Designing a minibinder against Enhancer of yellow 2

The target is Enhancer of yellow 2, a transcription factor from scarab beetles (Scarabaeidae), though the sequence here may be just one domain of it. Its binding site spreads over several helices and a few loop residues, where leucines, valines and a tryptophan lie among charged side chains.

The target sequence: MTLDFKEEKVNIYLESNNALERVSELVQTRLVDCGWRDQVRLACRKAITENGNKIPTVDELVTKITPKARSMVPDPVKRELLHELEMVLVNVDKASYNKT

The starting binder, 88 residues long, meets it with two helices: MSEEERRRRRREALEAVRRWAEELARRGKRDVLEKIVEIARARREGGESSEEEREALEELLDMFMERAGIAPSIGEVIAELLEAAEEA

Here is the predicted structure of the unmutated complex.
Amino acid sequence: MTLDFKEEKVNIYLESNNALERVSELVQTRLVDCGWRDQVRLACRKAITENGNKIPTVDELVTKITPKARSMVPDPVKRELLHELEMVLVNVDKASYNKT
Amino acid sequence: MSEEERRRRRREALEAVRRWAEELARRGKRDVLEKIVEIARARREGGESSEEEREALEELLDMFMERAGIAPSIGEVIAELLEAAEEA
């Protein structure tokens, strides 16, 4: 009885993690196909060059580039991703509901 | 000092950037997973309006894009740029 609750939580996490991996792969594919990754590469190259002799840390570059990168994501990609995330959430709800 | 020492230091820096990018991706996915569980728990407890559910899903999308999508992709791009510079 008690062991079943712990196993349910572990199974929910494993299934959700696997689903997130697939969503992450989908997002990566969409961002490459629409030219987003190439635009990010250009922005990173400019940011590194603008710092002269000092190479920024990864955290500094990510912080600086993220707002631009976020604005470049097309709405259709966001809508597709939203749908996929909702599907992951439904699977979590289904797993928890069935194990009551 | 030597050319070989500078090449070694750059290789170590590249590996450090790659480790940072991998950690960023892992933490980002962890954060998103925790948010999913939080949202699922709130919906199971009931009482949320359709608007509150929509807002929570939009927050999840924003978190995923920033922490599991965009930031790790930027880290990977940075590693690629550093690797390309070493080849030149």

All structures and binding effects described here are computed by a model, and none is measured in a laboratory. Each candidate is compared with the parent, the best design so far, and its changes are carried forward only if it does better.

Problem: Binder Ala68, in the second helix, only grazes target Ser24. What does A68L do?

Solution: It is predicted to boost binding, and the candidate becomes the parent. Leu68 brushes target Leu20 as well as Ser24. It may cover a little more nonpolar surface, but such light contacts hardly explain the gain.

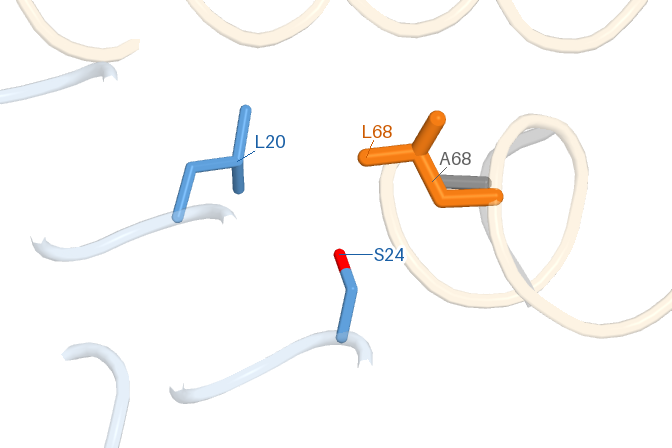
A68L, with the old side chain in gray, the new one in orange and target Leu20 and Ser24 in blue. Dashes in these pictures mark polar contacts in a single prediction; only those that persist from model to model count as bonds in the text.

Problem: Binder Ile74, in the second helix, rests against target Val62, Ile65 and Thr66. How does I74F fare?

Solution: It underperforms in silico. Phe74 keeps those neighbors and adds target Val40 and Cys44, while binder Leu57 loses target Leu85. The bulky ring may shift the helix, gaining contacts locally at a cost farther along.

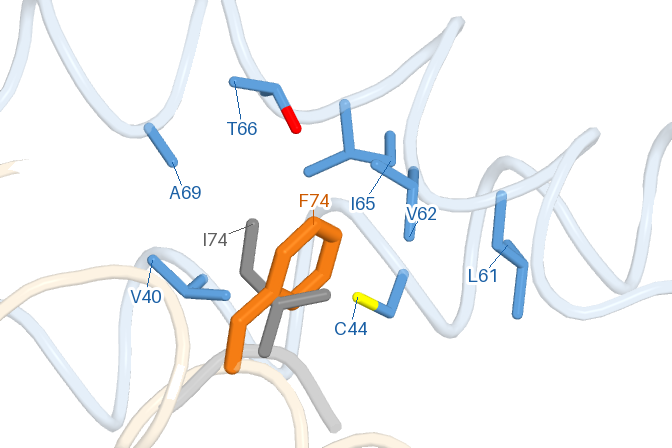
I74F among target Val40, Cys44, Val62, Ile65 and Thr66.

Problem: Next door, binder Ser73 lies against target Trp36. What comes of S73N?

Solution: The change is predicted to be neutral, so the parent stays. Asn73 keeps that contact and forms hydrogen bonds to target Gln28 and Arg37. These may only replace bonds that the same groups would make with water.

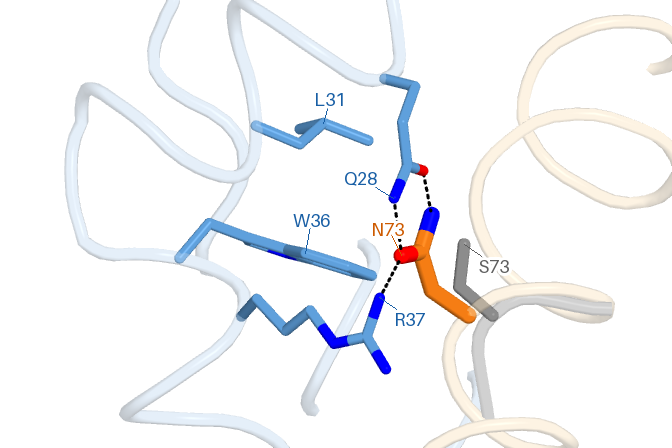
S73N with target Gln28, Leu31, Trp36 and Arg37.

Problem: In the binder's second helix, Leu57 touches target Leu82, Leu85 and Glu86, and Glu66 forms a salt bridge with target Arg70. What happens with L57M and E66R together?

Solution: The pair is expected to hurt. Met57 adds target Leu89, but binder Leu60 loses it, and Arg66 puts a positive charge beside target Arg70. Trading attraction for repulsion is a plausible cause, though neither change is tested alone.

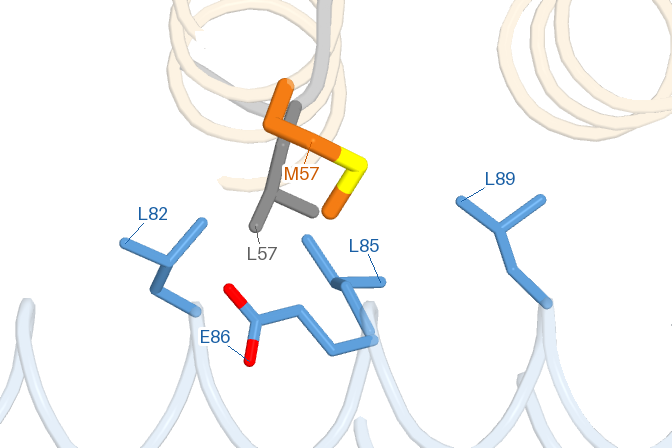
L57M with target Leu82, Leu85, Glu86 and Leu89.

Problem: Binder Phe64, in the second helix, nestles among target Leu20, Val23, Ser24, Val27, Leu81 and Leu85, while binder Leu68 skims target Leu20 and Ser24. What about F64Y with L68F?

Solution: This candidate is less likely to bind, by the model. Tyr64 hydrogen-bonds to the backbone of target Ser24 but loses target Leu85, and Phe68 only grazes target Gln28. A hydroxyl may suit this greasy pocket poorly, although the new ring at 68 could also be responsible.

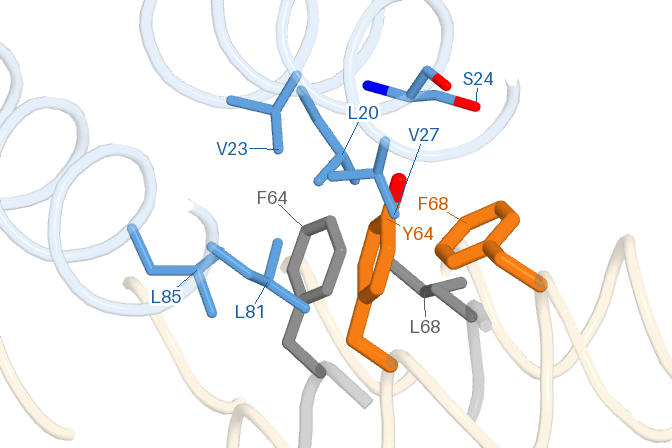
F64Y and L68F with target Leu20, Val23, Ser24, Val27, Leu81 and Leu85.

Problem: Binder Met65 sits on target Val73 and Leu81, a turn away from binder Leu68 and its light touch on target Leu20 and Ser24. How do M65F and L68M perform?

Solution: They are predicted to diminish binding. Phe65 adds target Lys78 and Met68 also brushes target Gln28, but binder Trp20 loses target Val62. A rigid ring may fit less easily than flexible methionine, though the contacts give no clear answer.

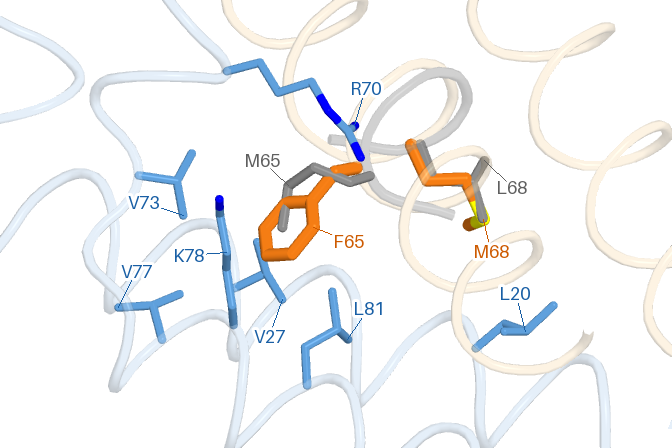
M65F and L68M with target Leu20, Val73, Lys78 and Leu81.

Problem: In the binder's second helix, Leu61 meets target Leu81, Leu82 and Leu85, and Glu80 forms salt bridges with target Arg37 and Arg41. What follows from L61F plus E80R?

Solution: The combination is predicted to be strongly deleterious. The model cannot place the binder with confidence, so there are no new contacts to read. Charge repulsion at 80 and crowding at 61 are both possible.

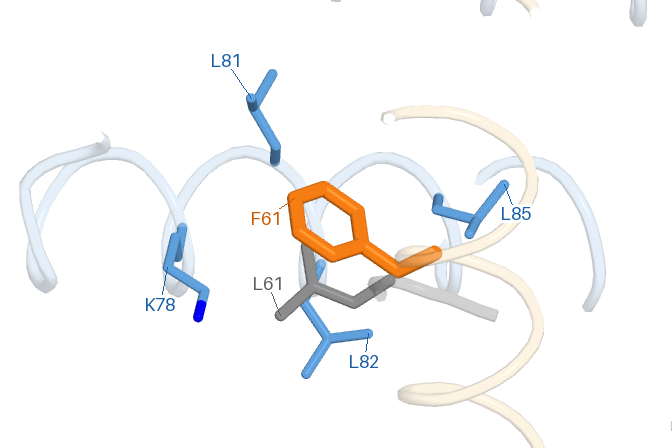
L61F with target Lys78, Leu81, Leu82 and Leu85.

Problem: What does I74P do to the binder, whose Ile74 contacts target Val62, Ile65 and Thr66?

Solution: It is expected to hurt badly, and no reliable bound arrangement emerges. Proline lacks the backbone hydrogen that helical bonding needs, so it probably distorts the second helix as well as removing isoleucine's packing.

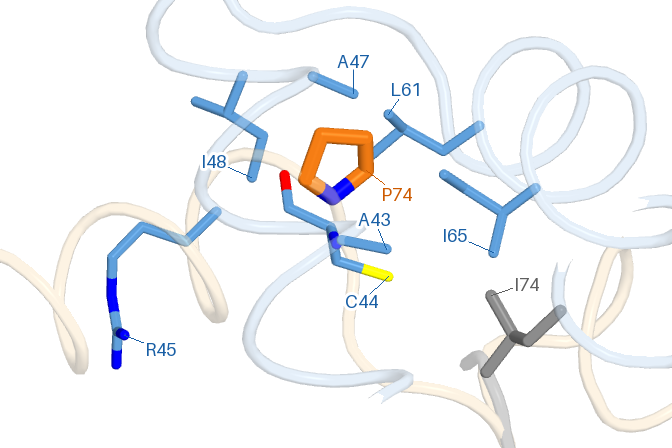
I74P laid onto the parent's pose, with target Cys44, Ile48, Leu61 and Ile65.

Problem: Binder Ser73 leans on target Trp36, and binder Ile74 on target Val62, Ile65 and Thr66. What if S73I and I74W come together?

Solution: The candidate underperforms the parent in silico. Ile73 adds target Arg37, and Trp74 reaches target Val40 and Cys44 while leaving Thr66. Far away, binder Val17, Arg44 and Leu57 all lose contacts. The resemblance to I74F suggests that a large ring at 74 disturbs the overall fit.

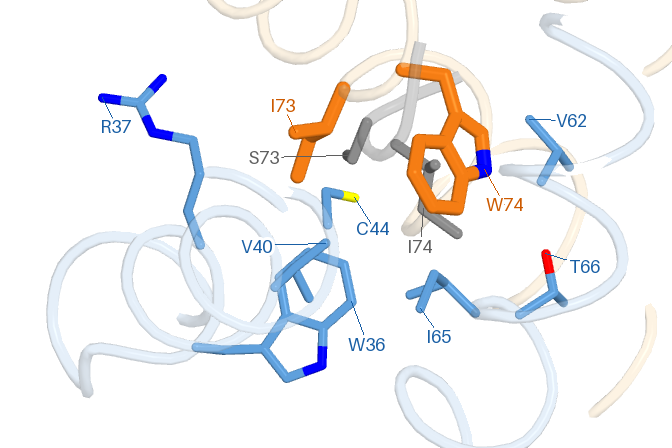
S73I and I74W with target Trp36, Arg37, Val40, Cys44, Val62 and Ile65.

Problem: Binder Val17, in the first helix, touches target Val58. Does V17M matter?

Solution: Predicted binding is about the same. Met17 touches the same valine, so its extra length seems to find nothing new.

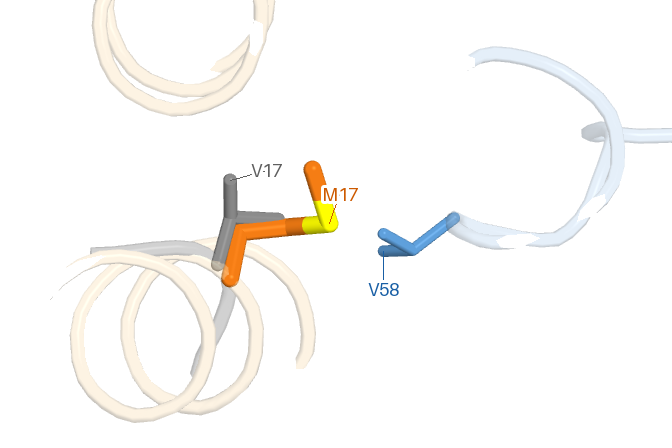
V17M beside target Val58.

Problem: Binder Met65 contacts target Val73 and Leu81. The binder's own Leu81, late in the second helix, contacts target Arg41, Cys44 and Arg45. What is the effect of M65F with L81Y?

Solution: Binding is predicted to diminish. Phe65 again adds target Lys78, while Tyr81 gives up target Arg41 and Cys44 and reaches Ile48. Tyrosine may be too large for the leucine's seat, but M65F could share the blame.

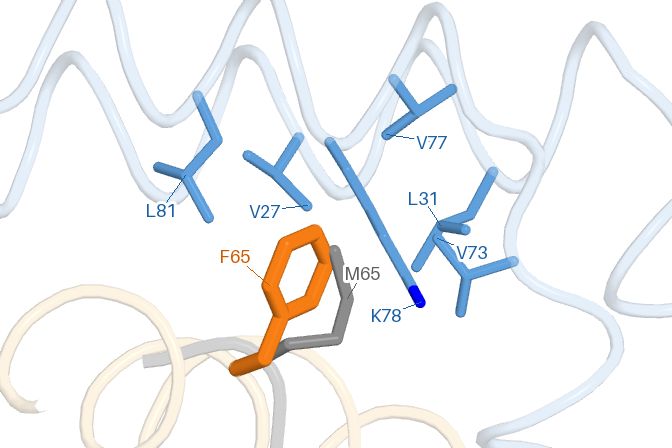
M65F with target Val27, Val73, Lys78 and Leu81.

Problem: Binder Leu33, in the first helix, lies against target Tyr13, Ser16, Asn17 and Leu20, and binder Glu80 pairs with target Arg37 and Arg41. How do L33W and E80H fare?

Solution: Together they are predicted to be deleterious. Trp33 trades target Asn17 and Leu20 for Ile12, and His80 finds no lasting partner. The missing salt bridges are a likely cost, though the tryptophan's effect cannot be separated out.

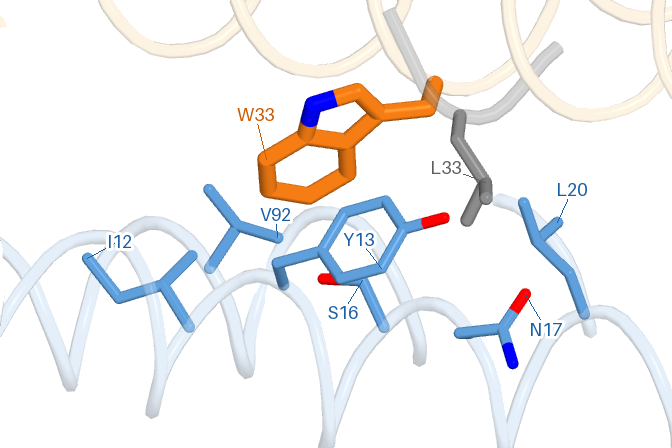
L33W with target Ile12, Tyr13, Ser16, Asn17 and Leu20.

Problem: Binder Leu61 sits among target Leu81, Leu82 and Leu85, and binder Ser73 touches target Trp36. What do L61R and S73I do?

Solution: This candidate outperforms in silico and becomes the parent. Arg61 lies along target Lys78, Leu81 and Leu82, presumably using its long hydrocarbon stem. Ile73 contacts target Gln28, Leu31, Trp36 and Arg37, and binder Arg44 switches its salt bridge from target Glu8 to Asp93. Fuller packing at 73 may help, having perhaps been masked earlier by I74W, but neither change can take sole credit.

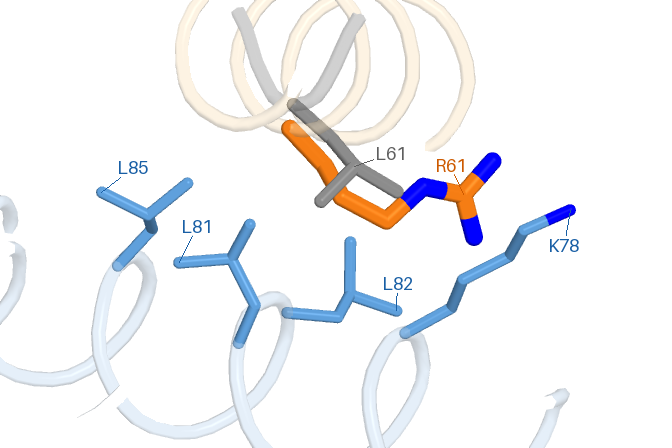
L61R with target Lys78, Leu81, Leu82 and Leu85.

Problem: Binder Lys29, in the first helix, forms a salt bridge with target Glu21. What about K29Q?

Solution: It is expected to make little difference and is set aside. Gln29 hydrogen-bonds to target Asn17 instead, perhaps exchanging one polar contact for another of similar worth.

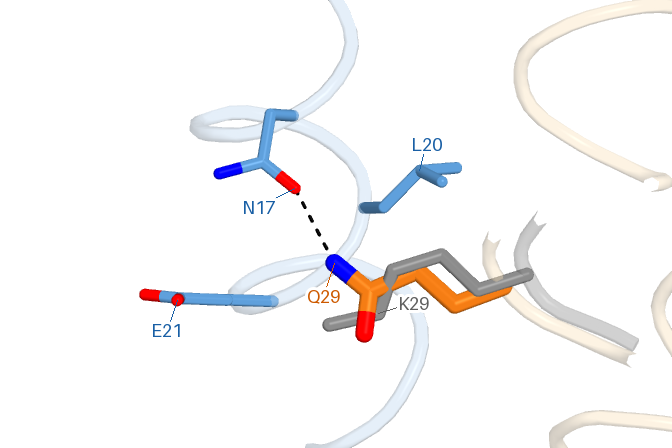
K29Q with target Asn17, Leu20 and Glu21.

Problem: In the binder's first helix, Arg10 just reaches target Ile55, and Leu33 now rests on target Tyr13, Ser16 and Leu20. What comes of R10I with L33R?

Solution: The pair is predicted to be beneficial, and both changes join the parent. Ile10 settles against target Ile55, while Arg33 lies against target Leu14. A nonpolar match at 10 and a reseating around 33 could each contribute.

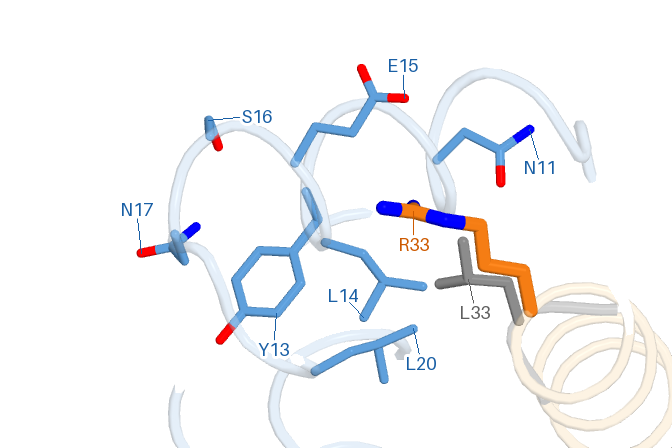
L33R with target Tyr13, Leu14, Ser16 and Leu20.

Problem: In the binder's second helix, Met65 now touches target Val27, Val73, Lys78 and Leu81, and Glu76 pairs with target Arg37. How do M65L and E76K perform?

Solution: They are predicted to be neutral and are not kept. Leu65 retains all but target Val27, Lys76 only skims target Gln28, and binder Glu80 also loses its bridge to target Arg37. Those bridges may be dispensable, or the two changes may offset each other.

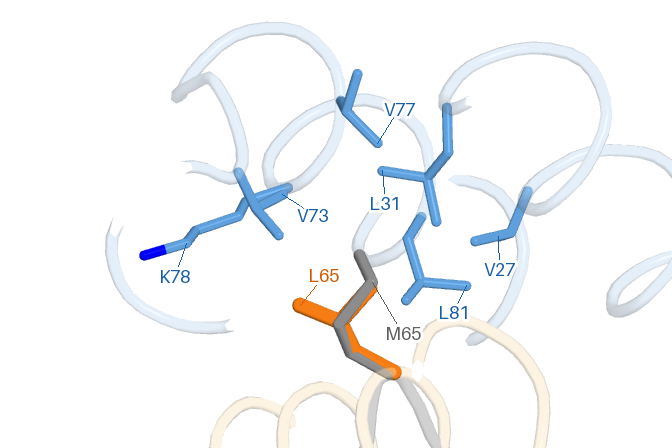
M65L with target Val27, Val73, Lys78 and Leu81.

The best design overall carries R10I, L33R, L61R, A68L and S73I. By the model, it is far more likely to bind than the start, and its interface is predicted with confidence.

Its sequence: MSEEERRRRIREALEAVRRWAEELARRGKRDVREKIVEIARARREGGESSEEEREALEELRDMFMERLGIAPIIGEVIAELLEAAEEA

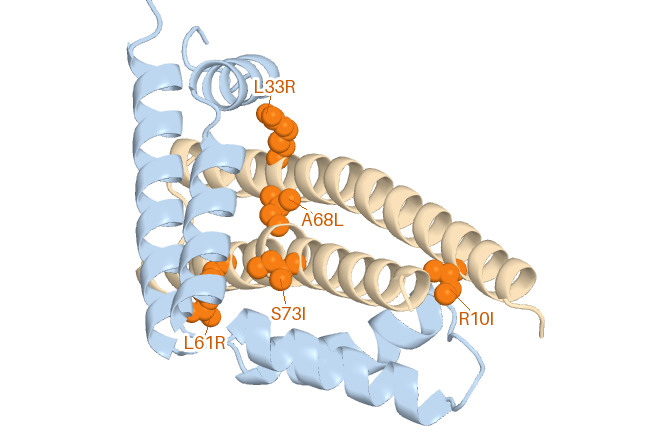
The final complex, with the target in pale blue, the binder in pale orange and side chains that differ from the start as orange spheres.

What does this target want? The predictions favor a largely nonpolar face along the binder's second helix: Leu57 and Leu60 against target Leu85, Phe64 in its greasy pocket, a nonaromatic chain such as methionine at 65, and leucine at 68. Farther on, binder Ile70 and Ile73 meet target Trp36, binder Ile74 meets target Ile65, and binder Val77 and Leu81 cover target Cys44. From the first helix, Ile10, Val17 and Trp20 supply nonpolar partners for target Ile55, Val58 and Val62.

They also favor keeping glutamates at binder positions 66 and 80, opposite the target's arginines. Binder arginines at 33 and 61 fit the best design, though each arrives with a second change, and positions 17, 29 and perhaps 76 allow some variation.

The clearest things to avoid, by the model, are proline or a bulky ring at binder position 74. Paired changes argue more tentatively against positive charge at 66 or 80, tyrosine at 64, and new aromatic rings at 33, 61, 65, 68 or 81.